Biochemist: The target, from an Actinomycetes histidine kinase, is MTTARDIMTADATCVSGSETVLEAAKKMASKSVGALPICGEDGKLQGMLTDRDIVVKVLAEGKDPRALHASELAQGEAVTIGADDDAEEIMRTMSNHKVRRLPVIDGHKLVGIVAQADVAKALPNPDSGELLEALSYD

The starting minibinder is SYKEEWEELRESAKEFVKLLKENGIDPDSPYELYDERILKIERRLMERFFKYIERVEEEEEEENQ

Structure prediction before any mutation:
């Protein structure tokens, strides 16, 4: 049984809510990811920061990414997946919430991020993998 | 200049928001899209943004020498 723990990126790098959008974008670029979790000072997951948030809420609105903080873009609700949830549950969750990335939680701890492409690559059925890949960035 | 690059990025991002609306997509929604063409445009905007940031930082470093 393939689980989120088996296929996730186990790098639990967070953006602090007090970091600027510029600093967060640099982390996204250095990790080659389109989303990072936002964590508070207590380490609790506050949400996800995505490419879409930056384009729509920062660039299109003409806001200065050096003056805007990641917490100002946090939505306070993050759809998550459990580390022991299987690939079918991951796909169902992504489809139901129309997201392509999920923070992976083990107990109360962020342990990684699973992307839809990761699930597609882990599946033994090429047809299912092709469908999932068509729904992701790559 | 990097101010001109910023203005071009802003305008491109506004066009992307318009594209979302034309396709019936709420720009303020947290949900991601399935449309590969739209996602590629978003990714290219982010790549341009990252290059702009690098340029600004390089020019600020040169000015402080």
């Amino acid at each position: 049984m393939t689980t989120a723990r088996d296929i996730m990126t186990a790098d639990a790098t967070c953006v602090s809510g007090s970091e600027t959008v510029l600093e967060a974008a640099k982390k996204m670029a250095s990790k080659s990811v389109g989303a990072l979790p936002i964590c508070g000072e207590d380490g609790k997951l506050q949400g996800m920061l995505t490419d879409r948030d930056i384009v729509v809420k920062v660039l299109a609105e003409g806001k200065d990414p050096r003056a805007l903080h990641a917490s100002e873009l946090a939505q306070g609700e993050a759809v998550t997946i459990g580390a022991d949830d299987d690939a079918e549950e991951i796909m169902r969750t992504m489809s139901n919430h129309k997201v392509r990335r999920l923070p992976v939680i083990d107990g109360h701890k962020l342990v990684g991020i699973v992307a839809q492409a990761d699930v597609a690559k882990a599946l033994p059925n090429p047809d299912s993998g092709e469908l999932l890949e068509a729904l992701s960035y790559d | 200049s990097y101010k001109e690059e910023w203005e071009e990025l802003r305008e491109s991002a506004k066009e992307f928001v318009k594209l979302l609306k034309e396709n019936g997509i709420d720009p303020d929604s947290p949900y991601e899209l399935y449309d590969e063409r739209i996602l590629k445009i978003e990714r290219r905007l982010m790549e341009r943004f990252f290059k702009y940031i690098e340029r600004v930082e390089e020019e600020e470093e040169e000015e402080n020498q």

Where do they meet?

Structural biologist: Two binder helices and their connecting loop cover a hydrophobic target patch around Ile54, Val55, Val56 and Leu59, bordered by Asp51, Arg52 and Lys98. All structures and outcomes here are predictions, not measurements. Each step swaps binder residues in the parent, the best design so far.

Biochemist: What does K14P/P27W/L39F do?

Structural biologist: It brings a large predicted loss. Phe39 trades the target's Tyr137 for Leu135 and Ser136. Pro14 still touches target Ala60, but proline lacks a backbone NH and may disrupt the first helix.

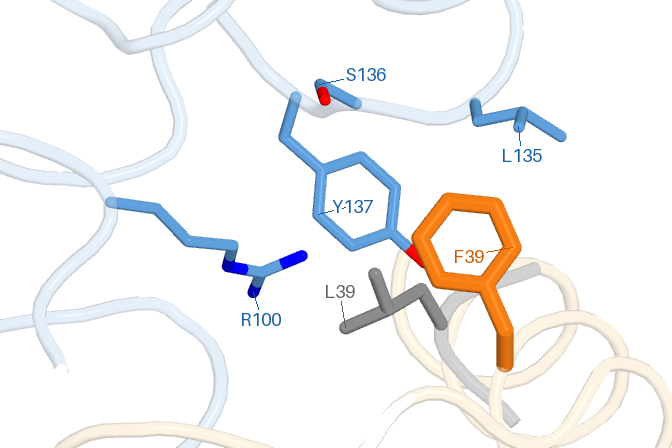
L39F near target Leu135, Ser136 and Tyr137, with the old side chain gray, the new orange and the target blue. Here and below, any dashes link polar atoms that lie close in one sampled model; the description keeps to bonds found in a majority of the models.

Biochemist: And R10T/A13V/E60P?

Structural biologist: Strongly disfavored by the calculation, with no reliable pose. The parent's Ala13 sits against target Leu59 and Ala60, where valine may not fit. Pro60 also removes the side chain that paired with target Arg66.

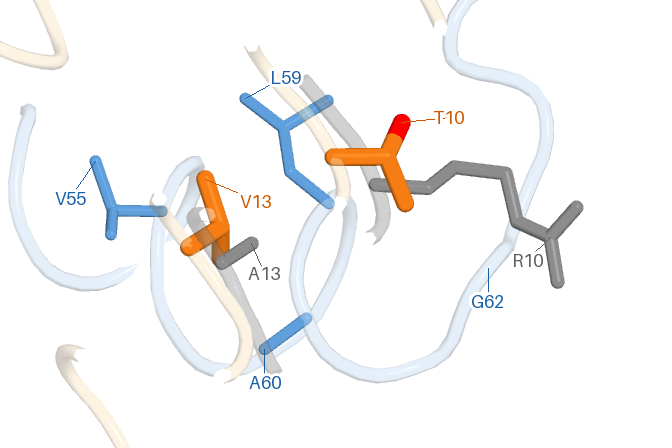
A13V and R10T near target Leu59, Ala60 and Gly62.

Biochemist: F16M/E42I/L45F?

Structural biologist: Predicted affinity is far lower, and the binder's placement is uncertain. Its Phe16 and Leu45 both met target Val55, so reshaping them together may spoil that fit.

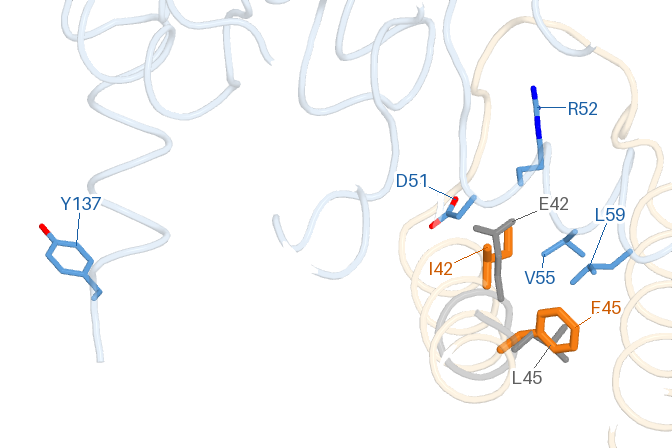
E42I and L45F near target Asp51, Arg52 and Val55.

Biochemist: How about R10K/L39S/E42F?

Structural biologist: It is predicted to be tolerated, without gain. Phe42 removes a negative charge beside target Asp51 and reaches Val55, perhaps offsetting the Tyr137 contact that Ser39 gives up.

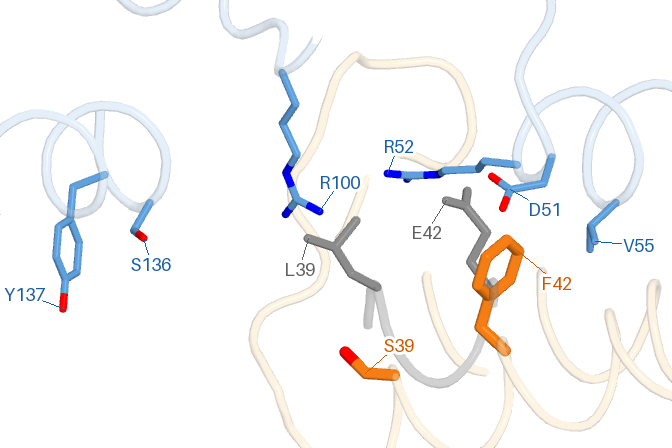
E42F and L39S near target Asp51, Val55 and Tyr137.

Biochemist: E32G/E42Q/E57R?

Structural biologist: A predicted loss. Gln42 hydrogen-bonds to target Asp51, but Gly32 drops the backbone bond to target Lys98, and Arg57 cannot keep the salt bridge to target Lys26. Those losses probably dominate.

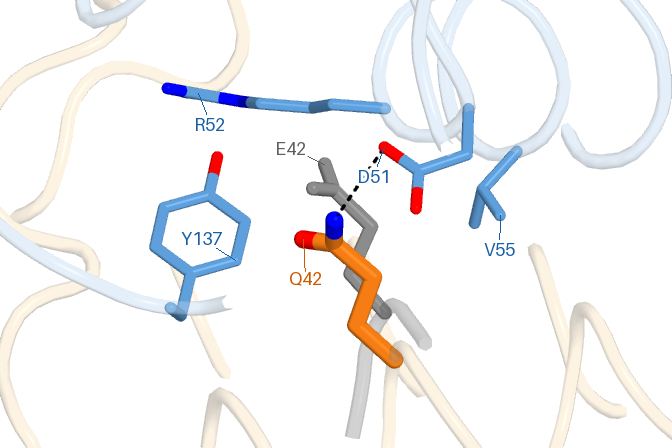
E42Q beside target Asp51 and Arg52.

Biochemist: What about R10H/M46N/I53P?

Structural biologist: Predicted to be very damaging, leaving no dependable pose. The binder's Met46 covered target Ile54 and Val55, and its Ile53 met Leu22. Polar asparagine and helix-breaking proline seem poor substitutes.

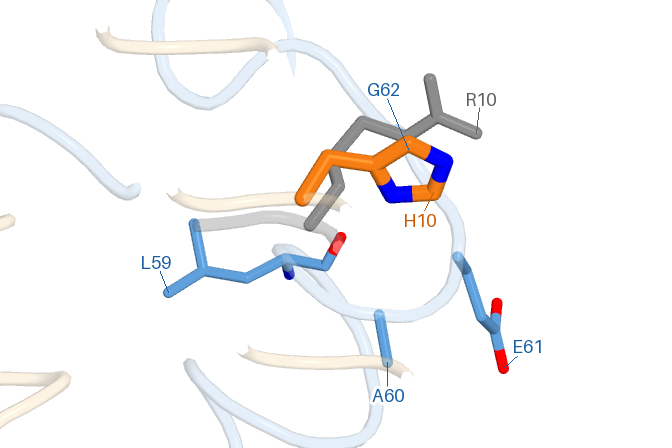
R10H near target Glu61 and Gly62.

Biochemist: Next, Y2L/W6F/E42K?

Structural biologist: This is predicted to boost binding, and becomes the parent. Lys42 turns repulsion with target Asp51 into a salt bridge. Phe6 keeps target Leu59 and Pro65 and adds Gly62, while Leu2 makes no lasting contact. The charge reversal is an appealing explanation, but it isn't isolated.

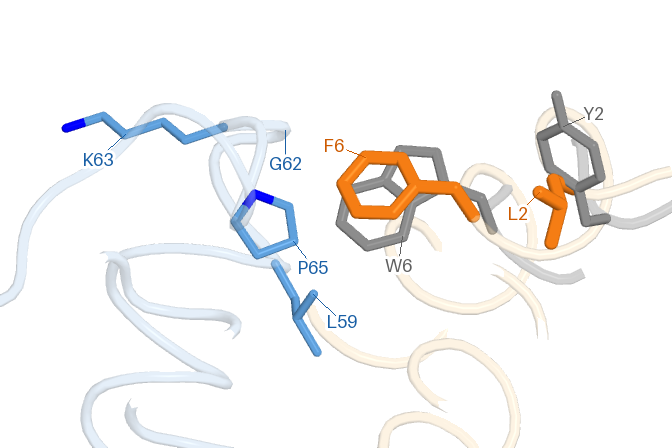
W6F and Y2L, with target Leu59, Gly62 and Pro65.

Biochemist: From there, E5L/D28Y/Y34E?

Structural biologist: Predicted affinity is about level, so the parent stays. Tyr28 lies against target Val56 and Lys57 and hydrogen-bonds to Glu61, but Glu34 loses target Arg100. These may cancel.

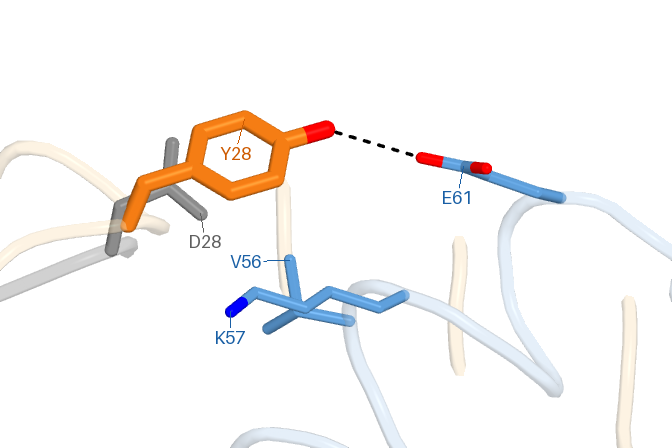
D28Y near target Val56, Lys57 and Glu61.

Biochemist: A13H/P27A/D28E?

Structural biologist: The calculation strongly disfavors it, and no clear pose emerges. His13 probably crowds the target's Val55, Leu59 and Ala60. Ala27 may also loosen the loop where proline rested on target Val56.

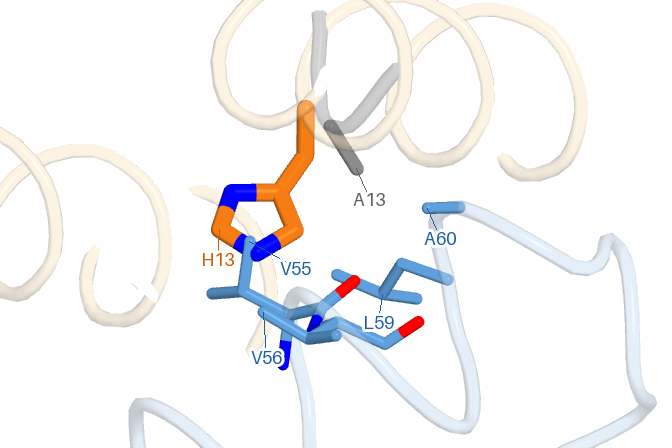
A13H laid onto the parent's pose, near target Val55, Leu59 and Ala60.

Biochemist: F16M/L20W/D28Q?

Structural biologist: Predicted affinity is lower. Trp20 spreads over target Arg52, Val55 and Val56, where leucine only grazed the surface, yet the binder's Glu32 loses its backbone bond to Lys98. The bulk may displace the loop.

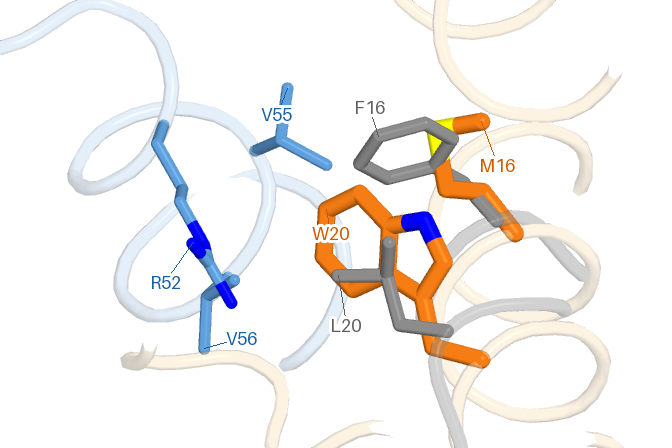
L20W and F16M near target Arg52, Val55 and Val56.

Biochemist: And L20E/P30V/M46R?

Structural biologist: A large predicted loss, with a shifted pose. Glu20 pairs with target Arg52 and Arg46 with target Asp51, but Met46's packing on Ile54 and Val55 disappears. Salt bridges apparently cannot replace that hydrophobic cover.

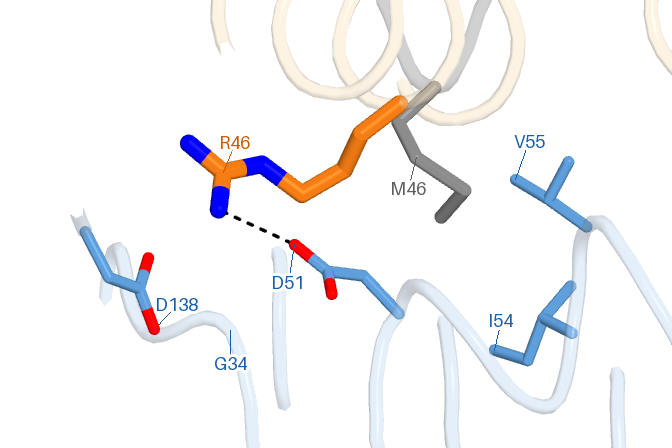
M46R near target Asp51, Ile54 and Val55.

Biochemist: L20M/I25L/Y34F?

Structural biologist: Predicted to be tolerated, though no better. Phe34 keeps target Arg100 without tyrosine's hydroxyl. Met20 leans on target Arg52, which loses backbone bonds from the binder's Asp26 and Pro27.

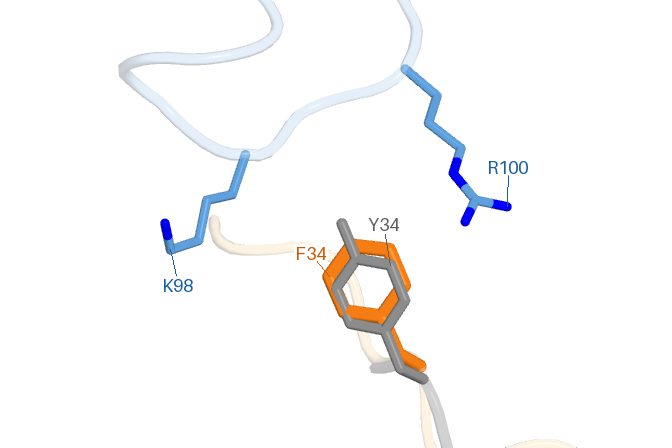
Y34F near target Lys98 and Arg100.

Biochemist: What of F6S/A13L/L45F?

Structural biologist: It is predicted to diminish binding sharply, and no pose is trustworthy. Ser6 removes the ring that covered target Leu59 and Pro65, while Leu13 and Phe45 probably overfill the space by target Val55.

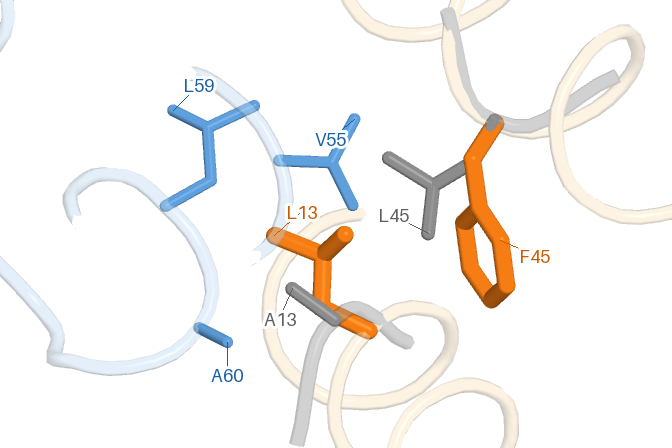
A13L and L45F near target Val55, Leu59 and Ala60.

Biochemist: F16W/Y34W/V56M?

Structural biologist: The calculation is essentially indifferent. Trp16 adds target Arg52 and Val56, and Met56 settles against target Leu22 and Arg66. However, Trp34 leaves target Arg100, and the loop's backbone bond to Lys98 goes.

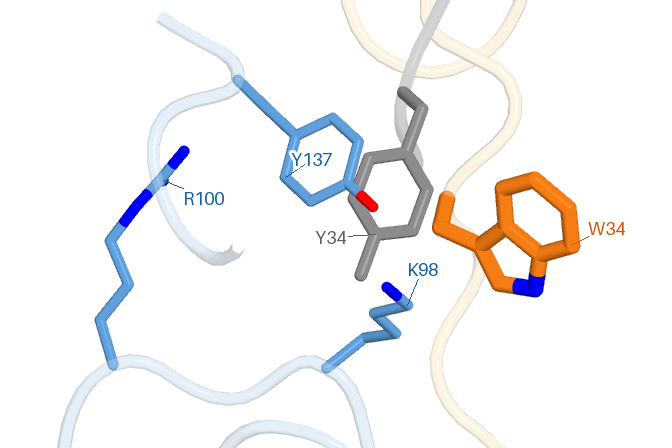
Y34W near target Lys98, Arg100 and Tyr137.

Biochemist: L20A/K42T/F50M?

Structural biologist: Predicted to be severely damaging. Thr42 forfeits the salt bridge to target Asp51, Met50 loses target Met28, and Ala20 loses touch with the target. These losses may compound.

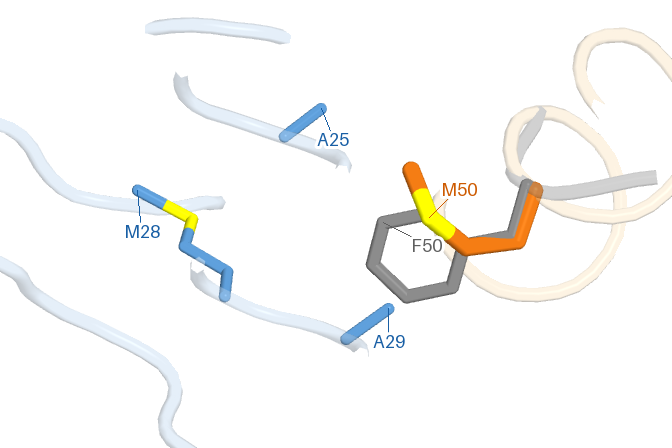
F50M near target Ala25, Met28 and Ala29.

Biochemist: Y31W/K42R/M46K?

Structural biologist: Predicted affinity falls steeply, without a credible pose. Arg42 conserves the charge, so my suspicion falls on Lys46, a charge where methionine covered target Ile54 and Val55. Trp31 could also crowd target His97 and Lys98.

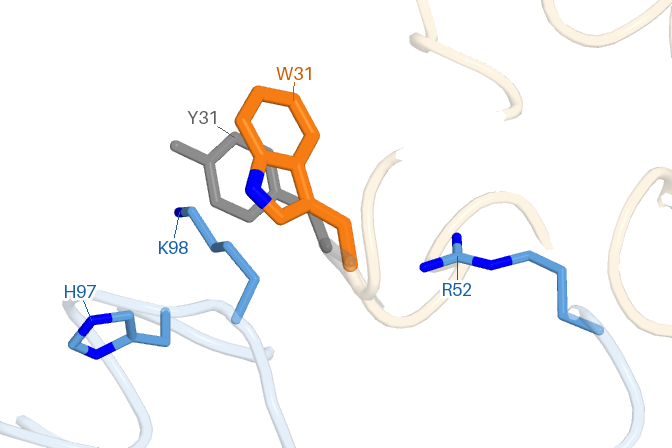
Y31W near target Arg52, His97 and Lys98.

Biochemist: L20I/E32K/F50K?

Structural biologist: Disfavored by the calculation. Lys32 loses the backbone bond to target Lys98 and puts a like charge beside Arg100. Lys50 keeps target Ala29 but abandons Ala25 and Met28, hydrophobic neighbors that probably prefer a ring.

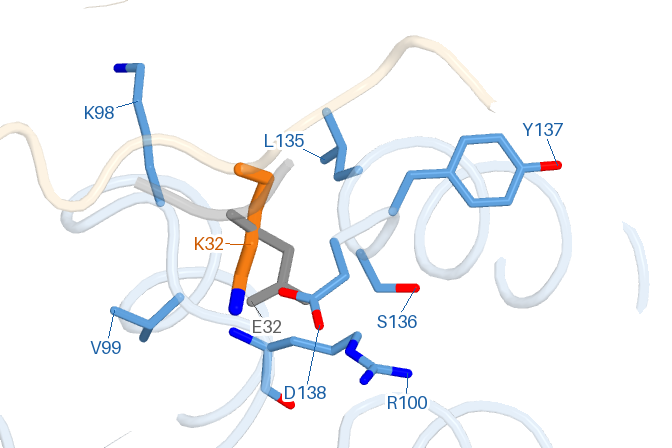
E32K near target Lys98, Arg100 and Tyr137.

Biochemist: And Y31E/Y34E/F50Y?

Structural biologist: It is predicted to be advantageous, and is carried forward. Glu31 keeps the backbone bond to target Arg52 and the contact with Lys98, Glu34 moves from target Arg100 to Tyr137, and Tyr50 retains Ala25 and Ala29. The contacts don't explain the gain, though a more acidic loop may suit this basic edge of the target.

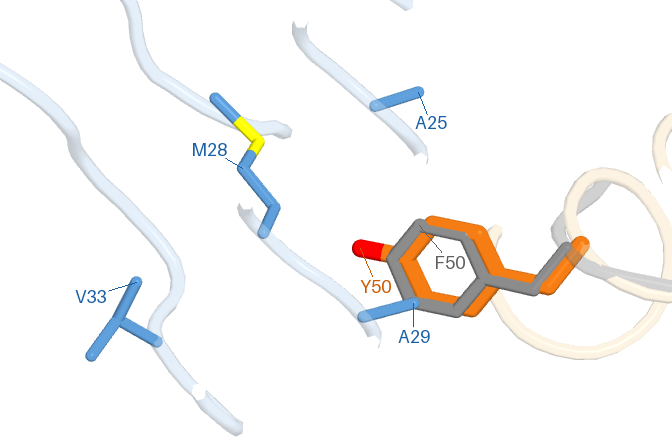
F50Y near target Ala25, Met28 and Ala29.

Biochemist: Which design is best overall?

Structural biologist: That one, which has a confidently modelled interface and higher predicted affinity than the start. It carries Y2L/W6F/Y31E/Y34E/E42K/F50Y: SLKEEFEELRESAKEFVKLLKENGIDPDSPEELEDERILKIKRRLMERFYKYIERVEEEEEEENQ

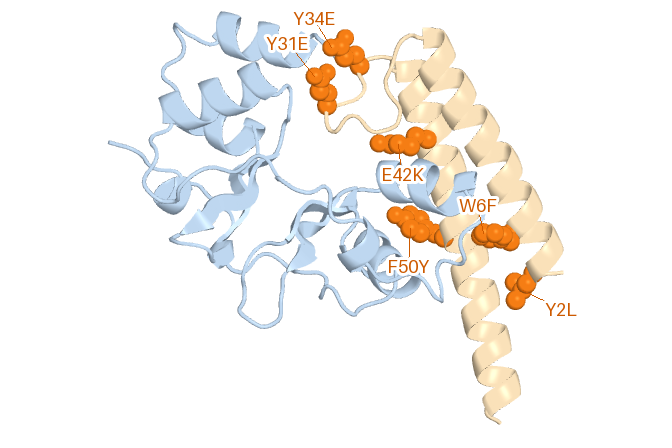
The final complex, with the target pale blue, the binder pale orange and changed side chains as orange spheres.

Biochemist: So what does this target want?

Structural biologist: Swaps came in groups, so individual preferences are inferred. The predictions favor hydrophobic binder residues over the central patch: Phe6 and Phe49 on target Leu59 and Pro65, and Phe16, Leu45 and Met46 on target Val55, with a small Ala13 alongside. They also favor an aromatic ring at binder position 50, over target Ala25 and Ala29.

Around that core, they favor the binder's Lys42 facing Asp51, its Glu57 facing Lys26, and an acidic loop whose backbone bonds to the target's Arg52 and Lys98. They disfavor designs that enlarge Ala13, make position 46 polar or charged, put proline within a helix, or place lysine beside target Arg100.